# A nanobody against a nonpolar helical face and its neighbouring strand in a MaoC family dehydratase

The target is a MaoC family dehydratase from Pseudomonadota, and the binder is a nanobody. The site poses two chemical problems at once. Part of it is a helical surface rich in nonpolar side chains, which rewards a binder that can cover it and exclude water. Beside this lies a strand whose backbone can still form hydrogen bonds and whose side chains are largely polar or charged. A good binder must therefore be greasy in one place, polar in another, and correctly shaped along its own backbone. All statements about binding here are deduced from computed structures; nothing was measured.

The target sequence is: MKAGDVIGPVKVDGIPTQTIRAWSGFLADPNPIHLDPAAVAAIGLGNQVISQGPLNLAIVMNLLTSNLGKVQIEQLESRFVGNVFAAEPLIAQGRICAVENDRVTCEATLEAEGRGPVITCTATLRVVP

The starting nanobody sequence is: QVQLQESGGGLVQPGGSLTLSCAASGYTDSIDLIGWFRQAPGKENEGVAAIRIGSGIMTYADSVKGRFTISRDNAKDTVYLRMNSLKPEDTAIYYCASFIDDYGERILTIYWGQGTQVTVSS

Co-folded model of the target and the binder:
């Protein structure tokens, strides 16, 4: 792999509500926007529950590990620029920014179809022998 | 930056026990949540157990409740996963991960360890 290489794009099925609920429990995050569509409606964001940041980043991790062969993620840094709603289809894609020995730097995004980017991130990876 | 190093993996018979440890170093004061994730061959990464650093709340995946215990030694910046009653389906690479959440900047950073293999076979 080399700088400038493209990762994806990959279409990602929408996240089931039950997955979002399970992650709320695991993260000890009782925020009702992850659990109750009425709480989302009350703040004017529609009627679907909102996925958690760490769950959204798991999607990015799957893109990287599935497309780059034997790599180990060392760090992900992400900025949340939009919300991810339950059942909403996504597009994951990335690009290799730098390769220095066994260390790889990438950029990646999740986009909501028709709404643009919802997460931008950078990743540091190690190539595993 | 945060560096994580897992240890304690190995081969064990069904019903056996192992304790994993995760040593954290670097800017560990910023960690909001630290926990264990695992990936079995051909399966997606799944959360196993986690501790919220501020509140001390500990959480577990349903598949490990009652068998696994997460704990933390604040003095050593070390998190442990005590695994009892191990089953073949617990076979996986176990990763320690730390989450740093900057709500004001809407930034989430995750640091991962290199993983430790746990194999449960009869």

Residues are numbered sequentially along each chain. In the starting model, the third binder loop (CDR3) runs beside the target strand from Gln72 to Phe80, pairing backbone to backbone, while binder residues Leu33, Phe37, Ala50, Ile57, Thr59 and Phe99 cover the target helices around Phe26, Leu27 and Pro54. Each mutant below is compared with the current lead, which at first is this starting design.

1. The first mutant carries R106W + I110Y, both in CDR3. Arg106 pairs through its backbone with target Phe80, and its side chain hydrogen-bonds to that residue's backbone and lies against it. Ile110 covers target Leu57 and pairs with the backbone of Leu76. The model suggests that R106W + I110Y leaves affinity for the target far lower than before. Trp106 keeps only the backbone pairing; Tyr110 keeps its own and touches Pro54 as well as Leu57. Contacts from binder Thr59, Glu105 and Ile107 disappear. Two bulky aromatic rings may be hard to fit here, though the pair cannot be separated. The starting design remains the lead.

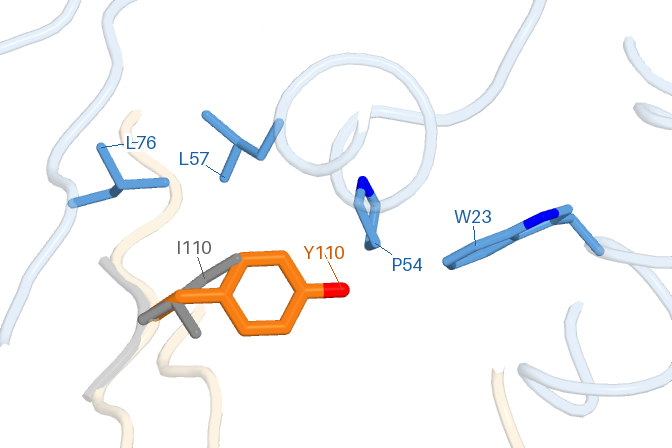
Close-up of I110Y, with the old side chain in gray, the new one in orange, and target residues Trp23, Pro54, Leu57 and Leu76 in blue. These views use one predicted model apiece and draw its polar contacts as dashes; a bond that most other predictions lack is treated as absent in the text.

2. The next mutant carries I107L. Ile107, in CDR3, rests against target Glu77 and Arg79. Introduced into this binder, I107L is predicted to be a neutral change for binding. Leu107 makes only light contact with target Ser78, Arg79 and Phe80, and the neighbouring Thr109 loses Glu77. The two side chains are similar in size and equally nonpolar, which probably explains why so little changes. The lead stays as it was.

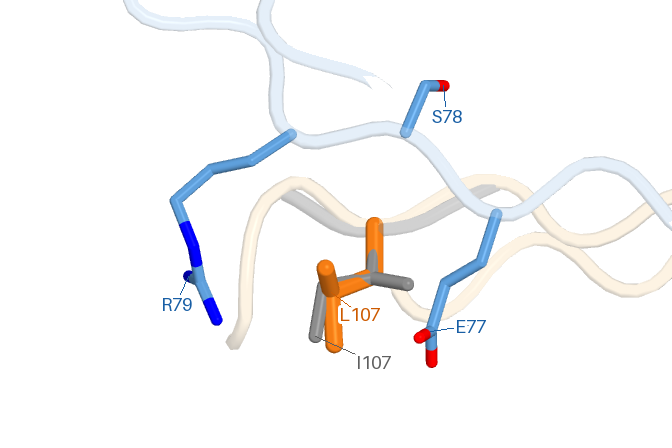
Close-up of I107L, with target residues Glu77, Ser78 and Arg79.

3. Here the change is Y103R, in a part of CDR3 where Tyr103 has no lasting contact with the target. Assuming the binder acquires Y103R, the complex with the target is predicted to be more stable. Arg103 shows no lasting contact either, and Thr109 loses its contact with Glu77. The change swaps an aromatic ring for a positive charge, but the contacts do not explain the gain. Y103R is carried forward in the new lead.

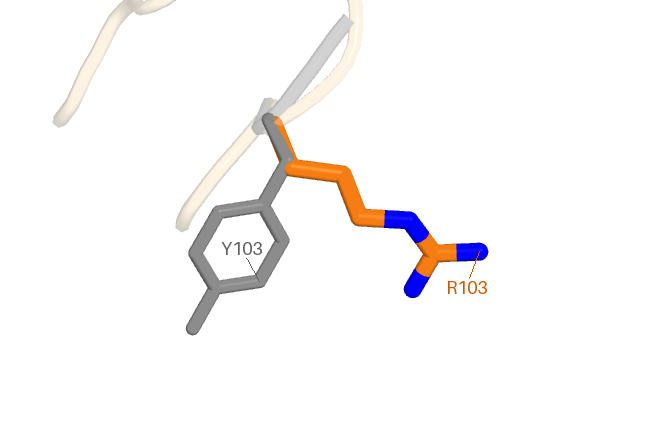
Close-up of Y103R, where no target residue lies close enough to be drawn.

4. I34T + D101E come next. Ile34 sits in CDR1 and Asp101 in CDR3, and neither touches the target in the current lead. Effect on predicted affinity, I34T + D101E: beneficial. The new residues make no lasting contact themselves. Elsewhere, binder Phe37 now reaches target Trp23 and Phe99 reaches Leu27, while Ile107 loses Glu77. The added nonpolar contact on the helices may contribute, but how either change brings it about is unclear, and the credit cannot be divided. Both are carried forward.

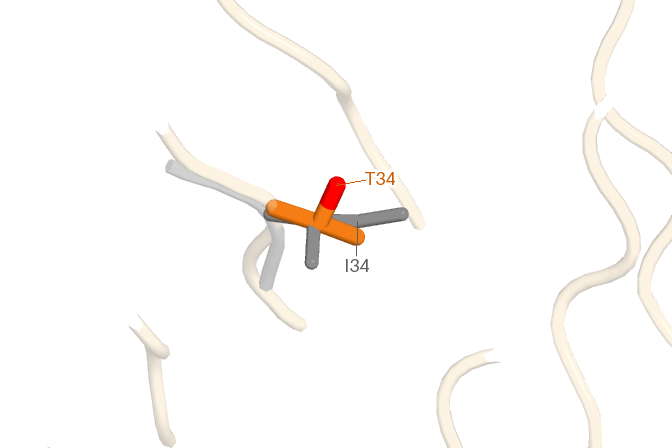
Close-up of I34T, where no target residue lies close enough to be drawn.

5. This mutant combines E105P + L108I + I110V, all in CDR3. The backbone of Glu105 hydrogen-bonds to target Arg79. Leu108 fills the space among Gly53, Pro54, Leu57 and Phe80 and bonds twice through its backbone to Ser78. Ile110 covers Leu57 and pairs with Leu76. It is E105P + L108I + I110V whose predicted consequences are reported here: binding worsens greatly. Pro105 rests on Arg79 without the hydrogen bond, Ile108 loses Gly53 and one backbone bond, and Val110 keeps its pairing but not Leu57. Contacts made by Phe99, Arg106 and Gly113 are also lost. Proline's rigidity may disturb the paired loop, although the three changes are not isolated. None is kept.

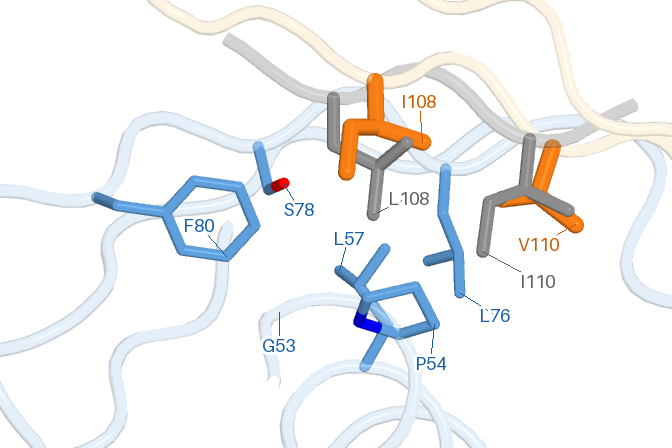
Close-up of L108I and I110V, with target residues Gly53, Pro54, Leu57, Leu76, Ser78 and Phe80.

6. E101Q + T109I + I110E again fall in CDR3. Glu101 is free of the target, Thr109 rests on target Gln75 and Glu77, and Ile110 covers Leu57 while pairing with Leu76. In terms of binding the target, E101Q + T109I + I110E presumably makes the mutant superior to the current lead. Gln101 remains free and Ile109 keeps only Glu77. Glu110 preserves the backbone pairing and lies against both Leu57 and Leu76, and the Arg106 side chain gains a hydrogen bond to the backbone of Gly82. The carbon chain of Glu110 may cover the leucines while its charge stays near water. Which change matters most is unknown; all three are carried forward.

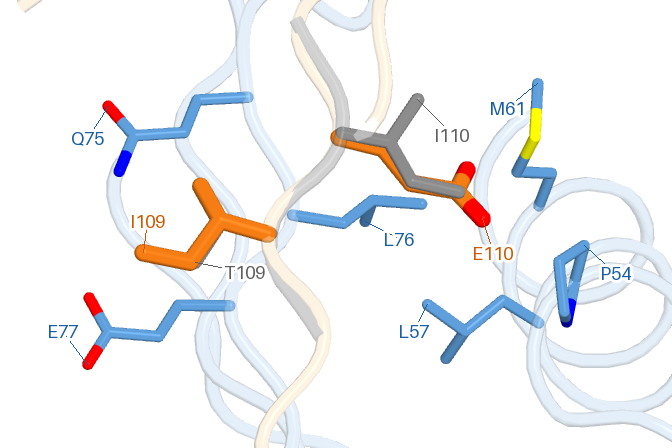
Close-up of I110E and T109I, with target residues Pro54, Leu57, Met61, Gln75, Leu76 and Glu77.

7. The following mutant has F99Q + L108M + Y111K. In the current lead, Phe99 covers target Leu27 and Pro54, Leu108 holds its nonpolar pocket and its two backbone bonds to Ser78, and Tyr111 lies over Gln75. The model suggests that F99Q + L108M + Y111K leaves affinity for the target far lower than before. None of the three new residues can be placed reliably against the target, so no new contacts can be described. Replacing two aromatic rings with polar or charged chains is a plausible cause, but the changes are not separated. The lead is unchanged.

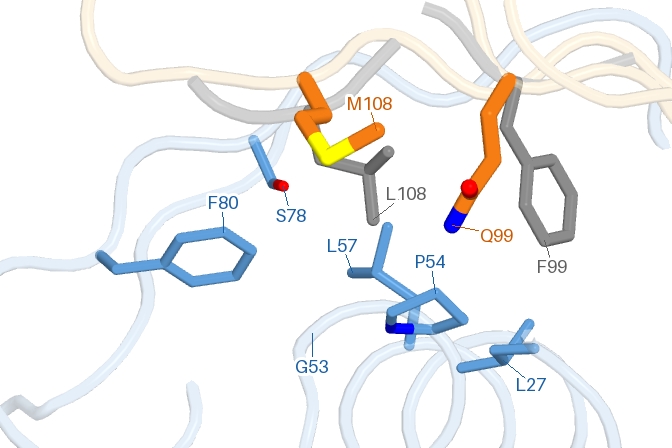
Close-up of L108M and F99Q, laid onto the earlier design's pose, with target residues Leu27, Gly53, Pro54, Leu57, Ser78 and Phe80.

8. L33I + R106N + Y111V spans two loops. Leu33, in CDR1, covers target Leu27. Arg106 pairs with Phe80, lies against it, and uses its side chain to bond with the backbones of Phe80 and Gly82 and with Asn83. Tyr111 lies over Gln75. Introduced into this binder, L33I + R106N + Y111V is predicted to be a severe setback for binding. Ile33 keeps Leu27, Asn106 keeps only the backbone pairing, and Val111 grazes Glu74 and Gln75. Binder Arg52 gains a bond to the backbone of Ala28, but Phe99 loses Leu27. Val111 lacks the broad aromatic surface of tyrosine, which may be part of the cost. The lead stands.

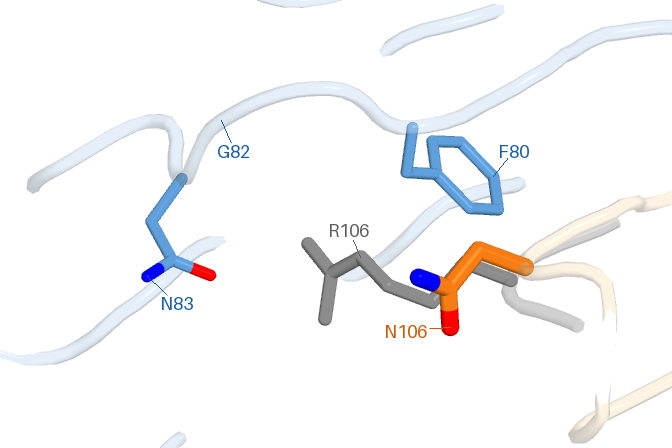
Close-up of R106N, with target residues Phe80, Gly82 and Asn83.

9. I107T returns to a position that, in the current lead, only brushes target Ser78 and Arg79. Assuming the binder acquires I107T, the complex with the target is predicted to be less stable. Thr107 in fact sits more firmly on Arg79, but Phe99 loses Leu27 and Arg106 loses its bond to Gly82. Threonine is smaller and more polar than isoleucine, so lost nonpolar surface is a possible reason. The change is dropped.

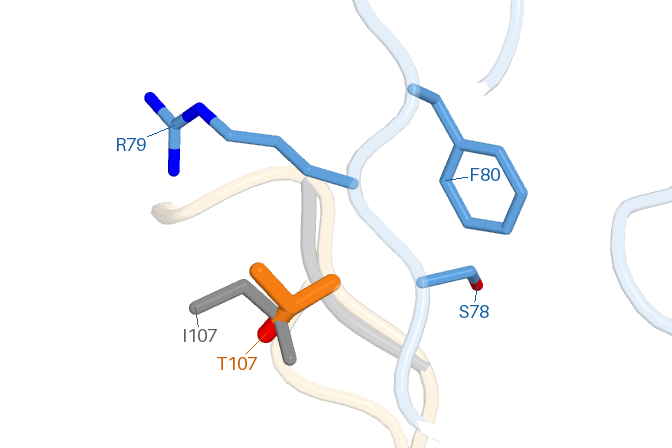
Close-up of I107T, with target residues Ser78, Arg79 and Phe80.

10. I57L + F99L + Y111F alters three nonpolar or aromatic contacts. Binder Ile57, in CDR2, rests on target Ala28; Phe99 covers Leu27 and Pro54; Tyr111 lies over Gln75. Effect on predicted affinity, I57L + F99L + Y111F: strongly detrimental. The new Leu57 and Phe111 keep their predecessors' contacts, whereas Leu99 only grazes target Leu27 and loses Pro54. Binder Trp112 gains target Leu57, but Leu108 loses Pro54, Leu57 and one backbone bond to Ser78. Leucine lacks the aromatic face of phenylalanine, so F99L is a reasonable suspect, though not an isolated one. The lead is retained.

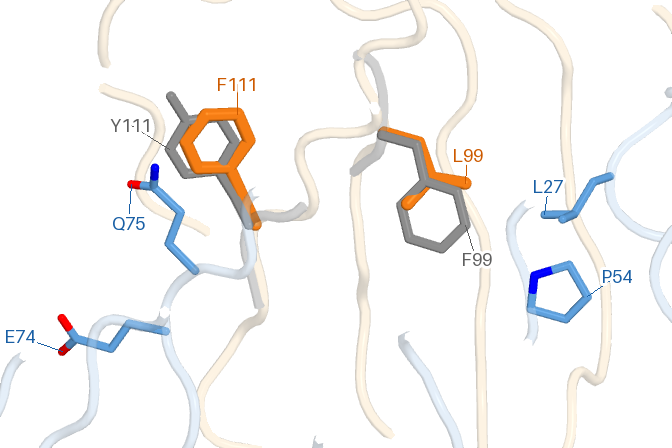
Close-up of Y111F and F99L, with target residues Leu27, Pro54, Glu74 and Gln75.

11. Y111G tests the same CDR3 position alone, removing the ring that lies over target Gln75. It is Y111G whose predicted consequences for binding are reported here: binding worsens greatly. Gly111 has no reliable position against the target. Glycine offers no side chain for contact and makes the backbone more flexible, either of which could harm a loop that must stay paired with a strand. Tyr111 stays.

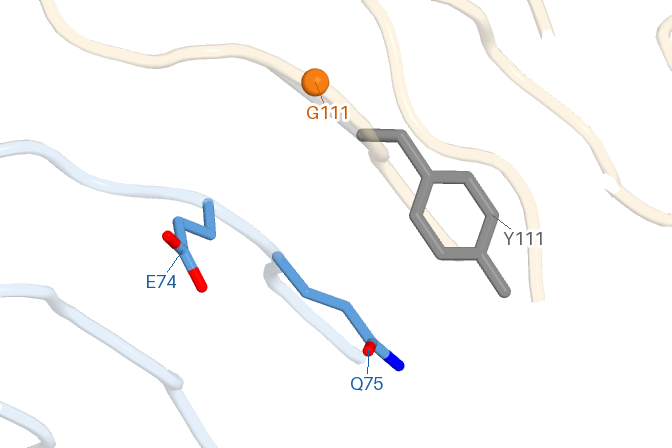
Close-up of Y111G, laid onto the earlier design's pose, with target residues Glu74 and Gln75.

12. R106L + L108V changes two strand-pairing residues. Arg106 has its backbone and side-chain bonds around target Phe80, Gly82 and Asn83; Leu108 has its nonpolar pocket and its bonds to Ser78. In terms of binding the target, R106L + L108V presumably makes the mutant far inferior to the current lead. Leu106 merely grazes Phe80, and Val108 does the same to Ser78 and Phe80. Glu110 also loses Leu76, and Phe99 loses Leu27, while Trp112 gains Leu76. Valine is shorter than leucine and may not reach the pocket, but the two changes are not separated. Neither is adopted.

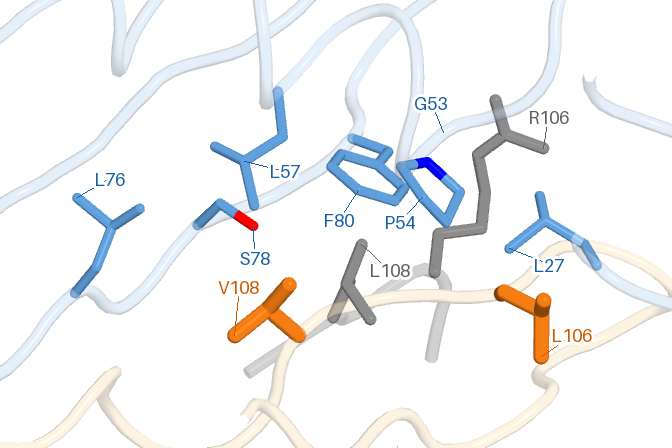
Close-up of L108V and R106L, with target residues Leu27, Gly53, Pro54, Leu57, Leu76, Ser78 and Phe80.

13. R106K alters only the arginine that bonds around target Phe80, Gly82 and Asn83. The model suggests that R106K leaves affinity for the target about where it was. Lys106 keeps the backbone pairing with Phe80 but none of the side-chain contacts. Lysine preserves the positive charge and a long chain, which may be enough here. The lead keeps Arg106.

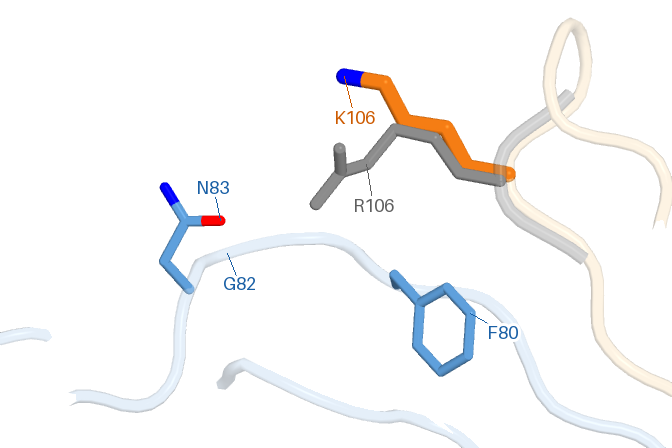
Close-up of R106K, with target residues Phe80, Gly82 and Asn83.

14. L108Q places a polar group where Leu108 meets target Gly53, Pro54, Leu57 and Phe80. Introduced into this binder, L108Q is predicted to be a neutral change for binding. Gln108 reproduces every contact of the leucine, including both backbone bonds to Ser78; only the bond from Arg106 to Gly82 is lost. Glutamine is long enough for its carbon chain to cover the same surface, a likely reason for the tolerance. Leu108 stays in the lead.

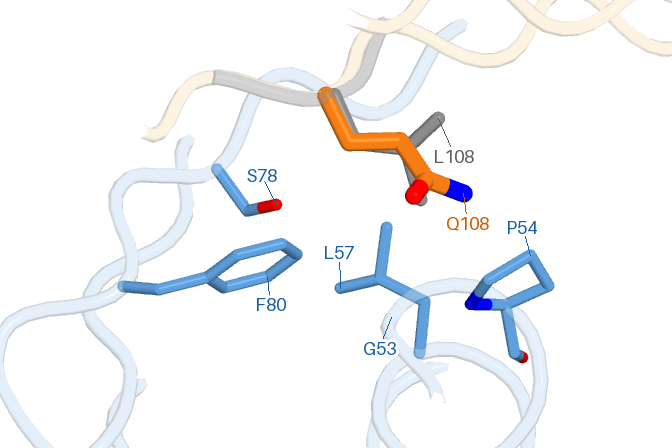
Close-up of L108Q, with target residues Gly53, Pro54, Leu57, Ser78 and Phe80.

15. R52M changes the CDR2 arginine whose side chain hydrogen-bonds to the backbone of target Leu27. Assuming the binder acquires R52M, the complex with the target is predicted to be much less stable. Met52 rests on Ala28 instead, while Leu108 loses Gly53 and one bond to Ser78, and Arg106 loses Gly82. Methionine is uncharged and cannot replace arginine's hydrogen bond, the likeliest cause. Arg52 stays.

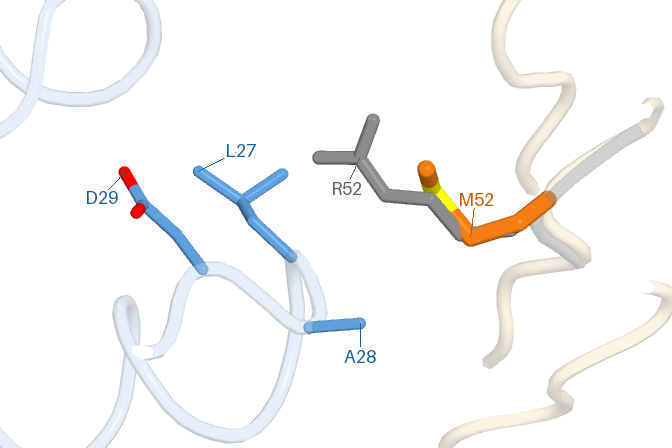
Close-up of R52M, with target residues Leu27, Ala28 and Asp29.

The best design is therefore the lead established by E101Q + T109I + I110E. Relative to the start it carries I34T, D101Q (reached by way of glutamate), Y103R, T109I and I110E, and it is predicted to bind far better. In its final model, Arg103 forms a salt bridge with target Asp29, a contact not seen when Y103R was introduced, so its part in that gain is uncertain.

The final sequence is: QVQLQESGGGLVQPGGSLTLSCAASGYTDSIDLTGWFRQAPGKENEGVAAIRIGSGIMTYADSVKGRFTISRDNAKDTVYLRMNSLKPEDTAIYYCASFIQDRGERILIEYWGQGTQVTVSS

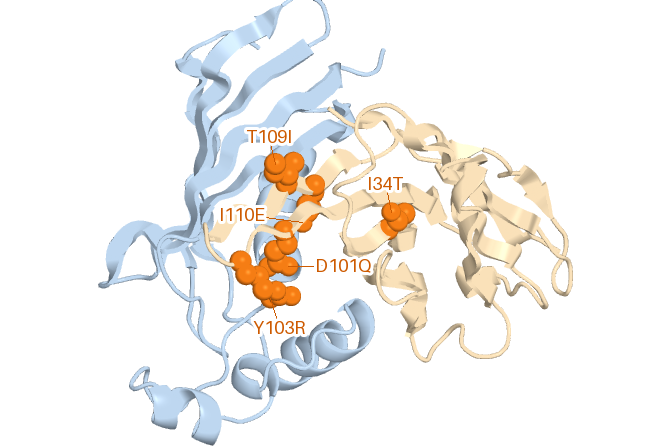
The whole final complex, with the target in pale blue, the binder in pale orange, and the side chains that differ from the start as orange spheres.

Taken together, the predictions favor a binder that covers the target's nonpolar helices while its CDR3 stays paired with the strand. At position 52, they favor arginine, which can bond to the backbone of target Leu27; methionine alone is costly. At position 111, they favor tyrosine over target Gln75: glycine alone is costly, and lysine, valine and phenylalanine appear only in losing combinations. Phenylalanine at 99 suits target Leu27 and Pro54, though the evidence against glutamine and leucine there is likewise shared with other changes.

Along the strand, position 107 accepts isoleucine or leucine but not threonine. Position 106 accepts arginine or lysine, and position 108 accepts leucine or glutamine, so a long side chain seems to matter more at 108 than a purely nonpolar one. Glutamate at 110 belongs to a winning combination, which suggests that a chain with a carbon stem and a polar end suits target Leu57 and Leu76. Arginine at 103 is favored on its own. What the predictions advise against is removing the ring at 111 or the arginine at 52, and, less certainly, placing bulky aromatics at 106 and 110 or proline at 105.